Our target is a DUF3253 domain-containing protein from Pseudomonadota. The site lies in its C-terminal half and consists largely of loops, with some helical residues and one valine from a strand. Our binder is a nanobody of 119 residues. Every structure and outcome we discuss is predicted by a model, and none comes from an experiment.

Here is the target: MSQESEGHAPETIEQAILDLLTRREPGRTVSPMDVARALGSDHPDDWGPLMQPVRRAAVKLMKEGRLVITRKGRPVDPDDFRGVYRLSLPSDASPDDQGAGNSASV

And here is the starting nanobody: EVQLVESGGGVVQPGGSLRLSCAASGFTGGDLVMYWYRQAAGIERELIASISSSGSILYVDSVKGRFTISRDNSENTMYLQMNSLRAEDTGLYYCATIIFRGGEARMVWGQGTLVTVSS

This is the structural model for those sequences.
């Protein structure tokens, strides 16, 4: 019996992401697993199938400027990234992540 | 070379208006999310507005109804219209974006333009 993504519209997943980001301590990231567990349950059979839908929602939200997907504290290309990632708010961005901004020579 | 240059800052009285510009070069700004941040003396830089490539717009509560973000893709320029300015809006205003290259990303910042609201 397949139960993939049942009962979760993309907008519901997006709202769960934003709710978790809004409720967490400022500056802390949220994992996609945290989102999937919030939507499903603590059992892997319930949250595991949500990992891809959560990824798709995160990509859409980043393209809308609502969040930033990061790996090791640095933004990723939402169209081409691999591996473990975290979710953060754009308000958490810092110029010191890559050194001071350089308007003249970059 | 990738560059963002802010302009339009200045000194204005409370209740006044200013229009900031963020000119992008070395990339197409309309393909990316563009952000406005500000930094008052002694506090951390804070996000105030963003505009996505599709035109989706976000404002923080403290500027809603007073500030309007827009984009002119033919000029590769983003704007921030600031109305009903208050002393608390004083600060250095930066535009920013995230540039992508093969799964790698880098945040690009302008040098900032100063806005002073005082009587």
């Amino acid at each position: 019996m397949s139960q993939e993504s049942e009962g979760h519209a993309p907008e519901t997943i997006e709202q769960a992401i934003l709710d978790l980001l809004t409720r967490r301590e400022p500056g802390r990231t949220v994992s996609p697993m945290d989102v999937a567990r919030a939507l499903g349950s603590d059992h892997p059979d319930d949250w595991g199938p949500l990992m891809q839908p959560v990824r798709r929602a995160a990509v859409k939200l980043m393209k809308e400027g609502r969040l930033v997907i990061t790996r090791k504290g640095r933004p990723v290309d939402p169209d081409d990234f691999r591996g473990v990632y975290r979710l953060s708010l754009p308000s958490d961005a810092s110029p010191d992540d890559q050194g001071a901004g350089n308007s003249a020579s970059v | 070379e990738v560059q963002l240059v802010e302009s339009g800052g200045g000194v204005v009285q409370p209740g006044g208006s200013l229009r900031l510009s963020c000119a992008a070069s070395g990339f197409t700004g309309g393909d990316l999310v563009m952000y406005w941040y500000r930094q008052a003396a002694g506090i951390e830089r804070e996000l105030i507005a963003s505009i996505s490539s599709s035109g989706s717009i976000l404002y923080v509560d403290s500027v809603k109804g007073r500030f309007t973000i827009s984009r002119d893709n033919s000029e590769n320029t983003m704007y921030l219209q600031m109305n009903s300015l208050r002393a608390e809006d004083t600060g250095l205003y930066y535009c920013a974006t995230i540039i992508f290259r093969g799964g790698e990303a880098r945040m690009v910042w302008g040098q900032g333009t100063l806005v002073t609201v005082s009587s």

We number each chain sequentially, without an antibody numbering scheme. At the start, the binder's CDR1 and CDR2 meet target Lys63 to Gly65, with CDR1 also reaching Pro90. CDR3 covers target Met62, Val68, Pro75 to Pro78 and Ala93, while framework residues lie along the target's stretch from Pro90 to Pro95. Each variant is made from the best design so far and compared with it.

## Variant 1: S52R

Binder Ser52, in CDR2, rests against target Glu64. For S52R, the predicted call is worse. The arginine variant has no reliable modelled placement, so we can only infer that a long side chain crowds this spot, however attractive its charge looks beside a glutamate.

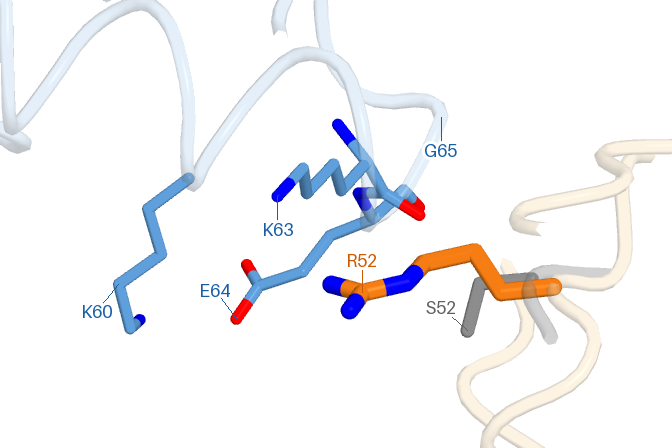
S52R is overlaid on the earlier pose, with the old side chain gray, the new one orange, and target Lys60, Lys63, Glu64 and Gly65 blue. Throughout, dashed lines are the polar contacts of just the one model drawn; only those that persist from model to model count as bonds in the text.

## Variant 2: I98M

In CDR3, binder Ile98 touches target Val68 and Pro75. The consequence of I98M is weakened predicted binding. The pose becomes uncertain. Methionine is also hydrophobic, but its flexible chain may fit this patch less well than branched isoleucine.

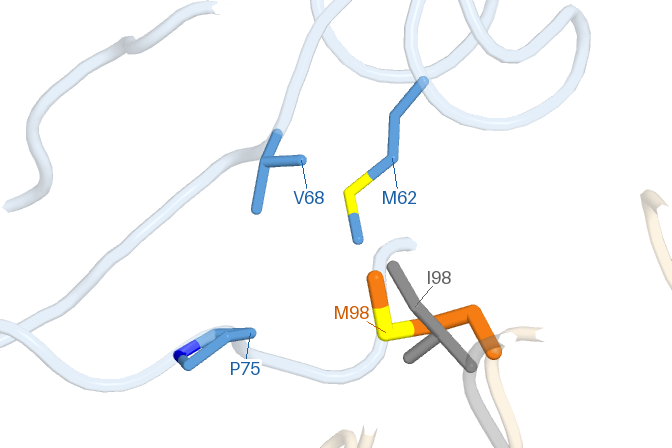
I98M is shown with target Met62, Val68 and Pro75.

## Variant 3: A105R

Further along CDR3, Ala105 sits against target Pro75 and Val76. With A105R, predicted affinity is diminished versus the best design so far. We have no trustworthy new contacts to read, but arginine may be too large where the two loops approach.

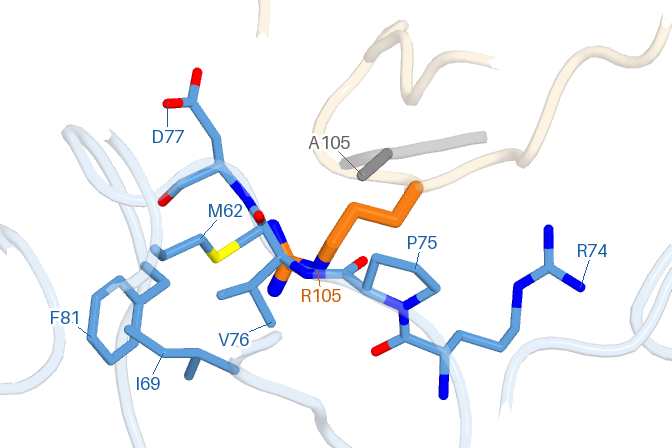
A105R is overlaid on the earlier pose, near target Arg74, Pro75, Val76 and Asp77.

## Variant 4: Y35I

Binder Tyr35, in CDR1, leans on target Pro90. For Y35I, the computed call is worse. The model cannot settle on a pose. Aromatic rings often stack well on proline, and isoleucine probably cannot replace that flat surface.

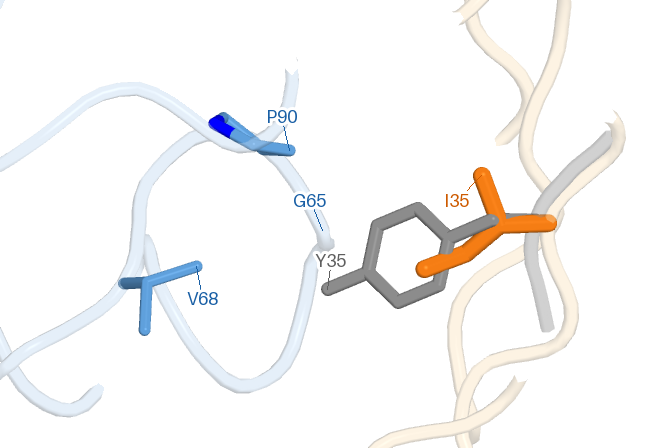
Y35I is overlaid on the earlier pose, with target Gly65, Val68 and Pro90.

## Variant 5: S56I

Ser56, in CDR2, makes no consistent contact with the target. The consequence of S56I is greatly strengthened predicted binding, and we carry it forward. Ile56 now lies against target Glu64, and binder Leu58 gains contact with target Arg66. Charged side chains have nonpolar stems, and covering those stems plausibly steadies this edge of the interface.

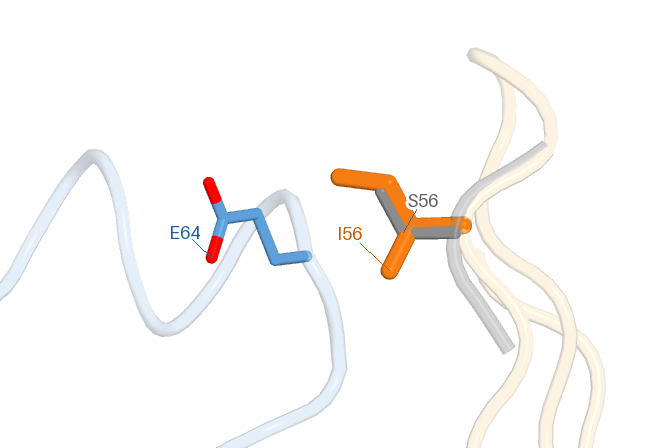
S56I is shown beside target Glu64.

## Variant 6: L58Y

Now take that CDR2 leucine resting on target Arg66. With L58Y, expected affinity is sharply diminished, and the binder's placement becomes unreliable. Tyrosine can pair well with arginine, but its rigid ring may not fit the space here.

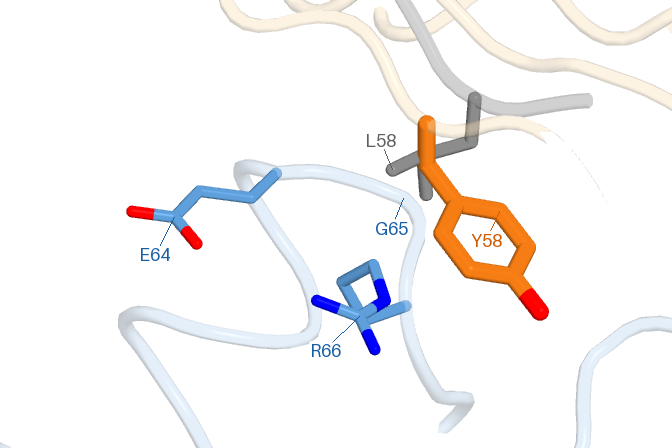
L58Y is shown with target Glu64, Gly65 and Arg66.

## Variant 7: I98L

We return to CDR3's Ile98, on target Val68 and Pro75. For I98L, the predicted call is worse. Leucine keeps Pro75 but trades Val68 for Met62, and the pose moves. Binder Leu32 picks up target Lys63 and Pro78, while binder Phe100 loses target Val76 and binder Met107 loses target Ala93. Moving one branch point seems enough to seat the nanobody less favorably.

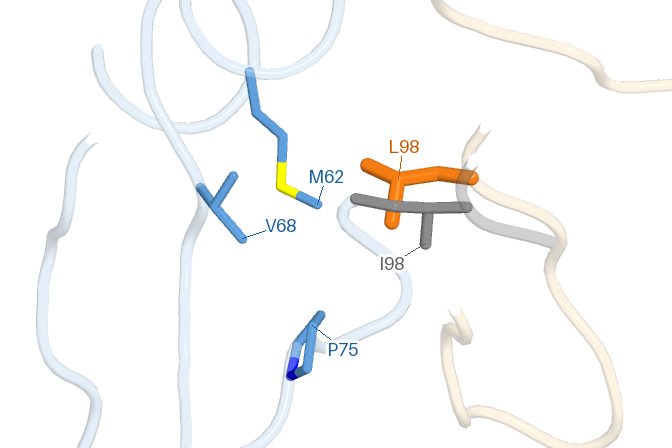
I98L is shown with target Met62, Val68 and Pro75.

## Variant 8: S52T

Threonine adds just a methyl group to binder Ser52, beside target Glu64. The consequence of S52T is greatly weakened predicted binding. No dependable pose emerges. Taken with the arginine result, this suggests very little spare room at this CDR2 position.

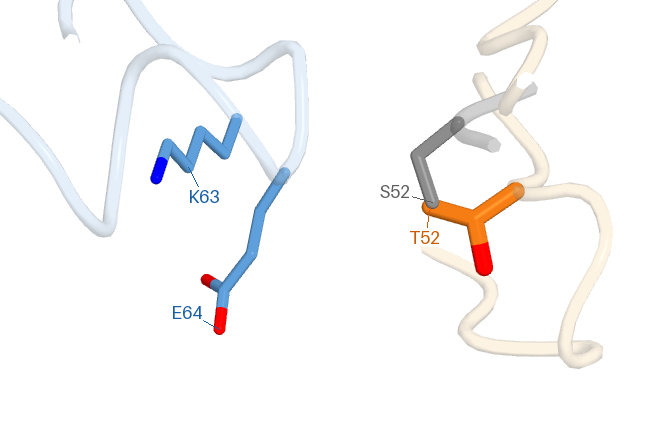
S52T appears beside target Lys63 and Glu64.

## Variant 9: V33H

In CDR1, Val33 contacts target Lys63 and Gly65. With V33H, computed affinity falls far below that of the best design so far. The complex is too uncertain to show why, though a larger, polar ring may be unable to nestle against the target as valine does.

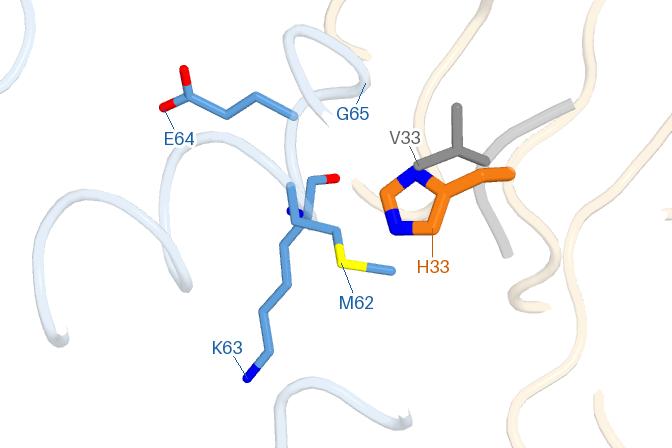
V33H is overlaid on the earlier pose, with target Met62 through Gly65.

## Variant 10: S50T

Ser50, in CDR2, only grazes target Gly65. For S50T, the modelled call is worse. Threonine brushes both Glu64 and Gly65 on the target, and such faint contacts do not explain the loss.

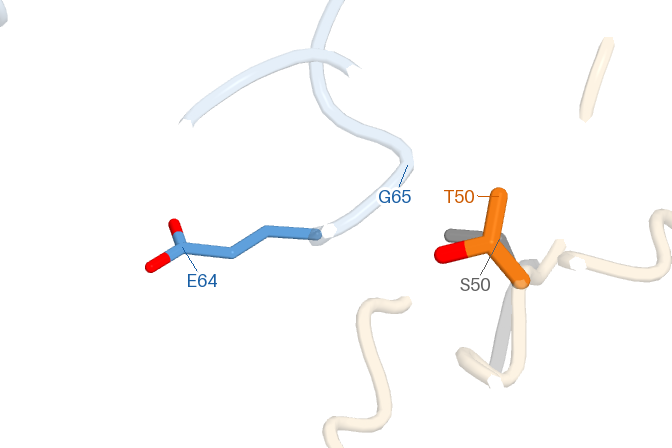
S50T appears with target Glu64 and Gly65.

## Variant 11: A105G

Glycine removes the methyl group from CDR3's Ala105, which touches target Pro75 and Val76. The consequence of A105G is strengthened predicted binding, so it joins S56I. Gly105 makes a backbone-to-backbone hydrogen bond with target Pro75, and binder Gly103 gains the same kind of bond with target Asp77. Losing the side chain probably lets the two main chains draw close enough to pair.

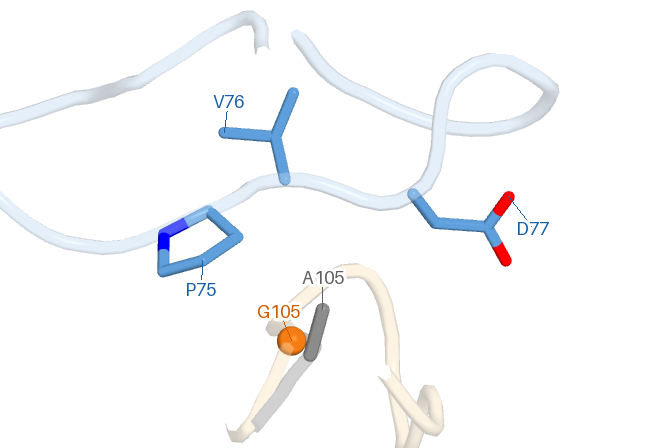
A105G is shown with target Pro75, Val76 and Asp77.

## Variant 12: I98V

Valine keeps the branching of binder Ile98, which spans target Val68 and Pro75, but is one carbon smaller. With I98V, predicted affinity is diminished. Val98 holds Pro75 and loses Val68. Considering methionine and leucine too, we can infer that this position needs both isoleucine's reach and its shape.

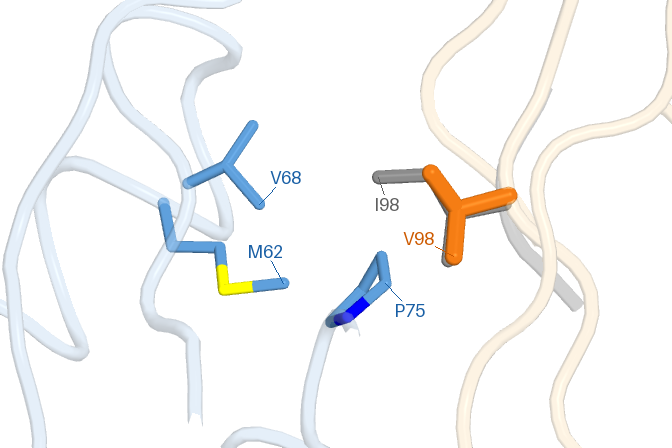
I98V appears with target Met62, Val68 and Pro75.

## Variant 13: I56L

Our CDR2 isoleucine, Ile56, lies against target Glu64. For I56L, the predicted call is essentially no difference. Leucine makes the same contact, suggesting that nonpolar coverage matters more here than exact branching. We keep isoleucine.

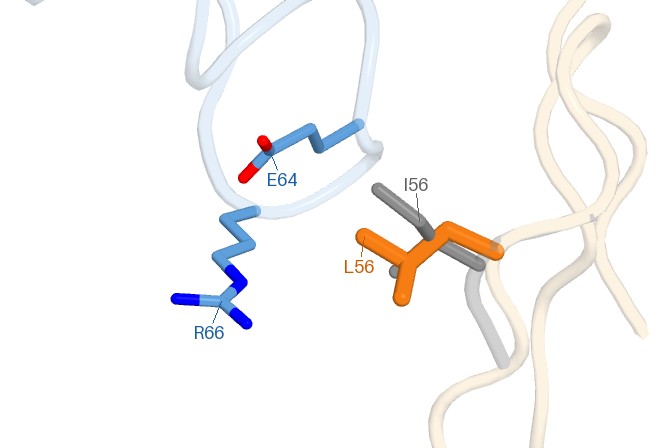
I56L is shown with target Glu64 and Arg66.

## Variant 14: M107W

In the best design so far, CDR3's Met107 only skims target Ala93. The consequence of M107W is strengthened binding in the model, and we carry it forward. Tryptophan rests on both Pro75 and Ala93 of the target. Its broad ring likely helps by bridging two separate stretches of the site.

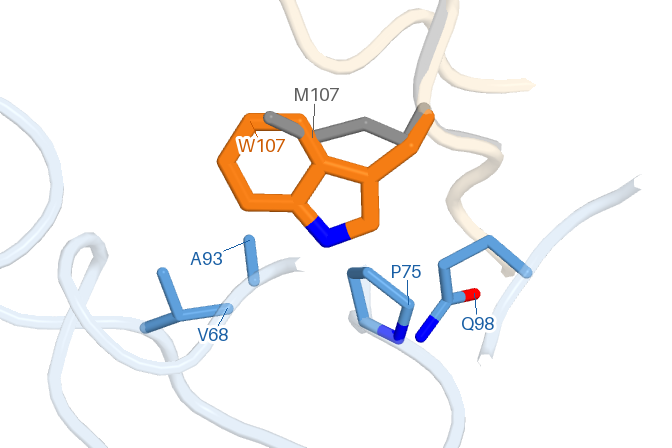
M107W is shown with target Val68, Pro75, Ala93 and Gln98.

## Variant 15: L58Q

Back in CDR2, Leu58 still contacts target Arg66. With L58Q, predicted affinity is roughly retained. Glutamine keeps that contact, and binder Tyr35 gains one with target Gly65. Set beside tyrosine, this suggests that size and shape count for more here than polarity. Leucine stays.

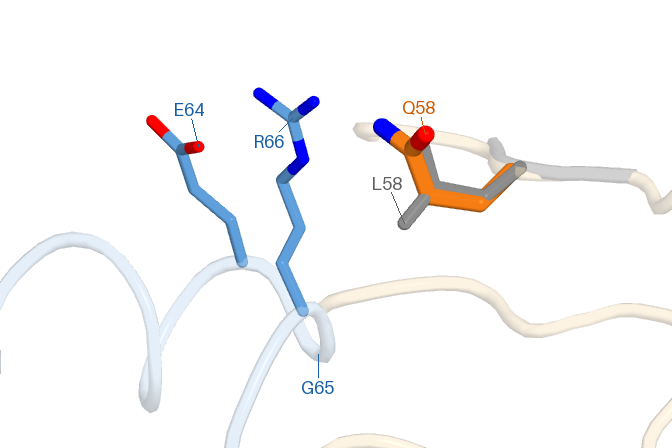
L58Q appears with target Glu64, Gly65 and Arg66.

## Variant 16: S50K

Now a long, charged side chain replaces binder Ser50, which hardly reaches target Gly65. For S50K, the computed call is worse. Lysine presses against Gly65 and hydrogen-bonds to its backbone. That bond may not repay the cost of confining lysine and stripping water from its charge. As with threonine, something larger than serine seems unwelcome.

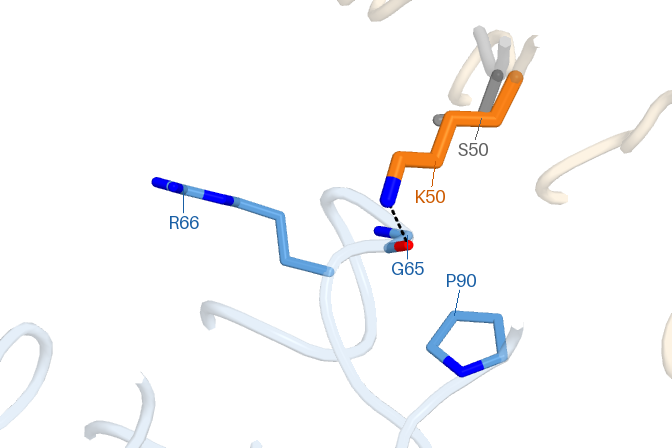
S50K is shown with target Gly65, Arg66 and Pro90.

## Variant 17: G103N

In CDR3, Gly103 hydrogen-bonds to target Asp77, backbone to backbone. The consequence of G103N is more or less preserved predicted binding. Asparagine keeps the bond and adds contact with target Asp80, to no clear benefit. The main chain appears to do the work here, and we stay with glycine.

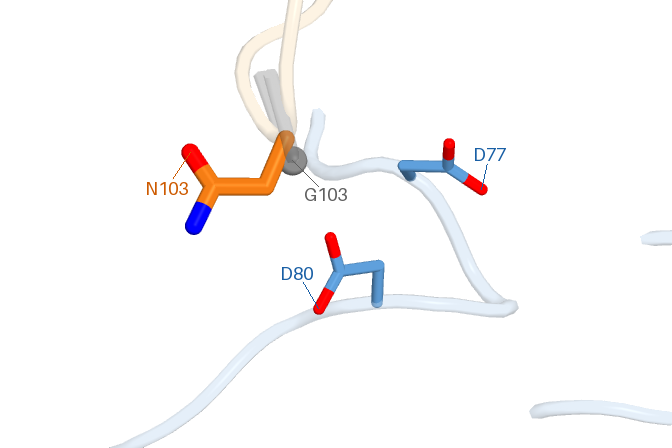
G103N appears with target Asp77 and Asp80.

## Variant 18: G105F

Nearby, binder Gly105 hydrogen-bonds to the backbone of target Pro75. With G105F, expected affinity is greatly diminished. Phenylalanine touches target Pro75, Val76 and Asp77, but that hydrogen bond is gone. Binder Tyr35 gains target Gly65, while binder Phe100 loses target Met62, Val76 and Asp77. The new ring seems to prop the backbones apart and displace Phe100, consistent with this position's preference for the smallest residue.

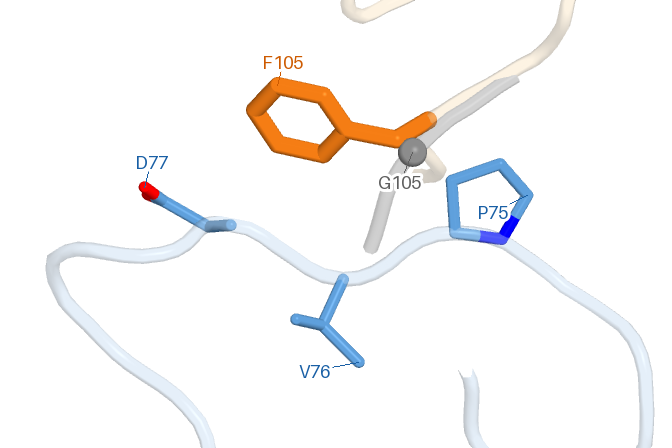
G105F is shown with target Pro75, Val76 and Asp77.

## Variant 19: Y35I

We revisit CDR1's Tyr35, still on target Pro90, now with three other mutations in place. For Y35I, the predicted call is again worse. Isoleucine scarcely reaches Pro90, although binder Trp107 gains contact with target Val68. A loss in both backgrounds supports the idea that the ring against proline matters.

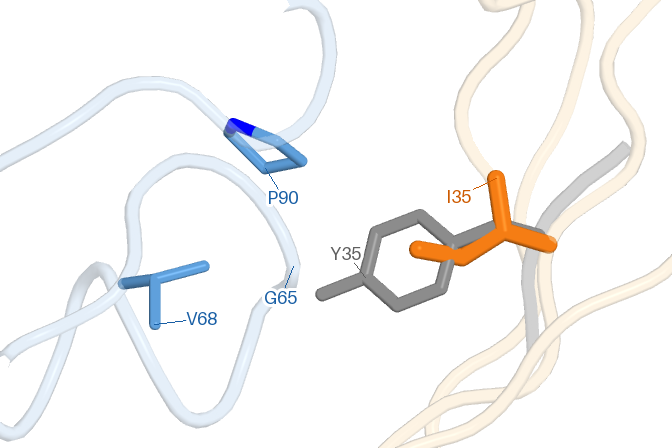
Y35I appears with target Gly65, Val68 and Pro90.

## The resulting design

The best design overall is S56I/A105G/M107W. It is predicted to bind far better than the start, and its interface is modelled with confidence.

Here is its sequence: EVQLVESGGGVVQPGGSLRLSCAASGFTGGDLVMYWYRQAAGIERELIASISSSGIILYVDSVKGRFTISRDNSENTMYLQMNSLRAEDTGLYYCATIIFRGGEGRWVWGQGTLVTVSS

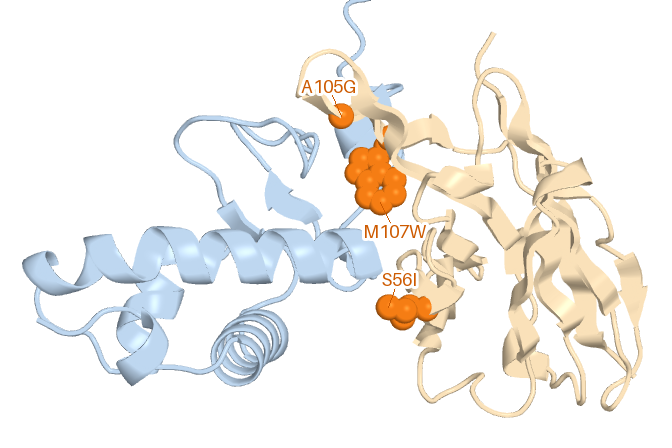
The whole final complex shows the target in pale blue and the binder in pale orange, with side chains that differ from the start as orange spheres.

So what does this target want from a binder? In CDR3, the predictions favor isoleucine at 98 against target Val68 and Pro75, and tryptophan at 107 spanning target Pro75 and Ala93. They favor glycine at 105, with the binder's backbone there and at 103 bonding to target Pro75 and Asp77. Position 103 also accepts asparagine.

In CDR1, they favor compact valine at 33 and an aromatic tyrosine at 35 on target Pro90. In CDR2, they favor small serines at 50 and 52, isoleucine or leucine at 56 against target Glu64, and leucine or glutamine at 58 against target Arg66.

Binder Phe100 covers target Met62 and Val76 to Pro78. Framework Tyr37, Arg45, Leu47 and Trp109 line the target's stretch from Pro90 to Pro95, with Tyr37 hydrogen-bonding to the Pro90 backbone. These residues carry much of the modelled interface, though no variant tests them.

Finally, the predictions argue against extra bulk at binder positions 33, 50, 52 and 105, against tyrosine at 58, and against reshaping Ile98 or removing the ring of Tyr35. They favor larger nonpolar side chains where the binder falls short of the target, and small residues where the two already lie close.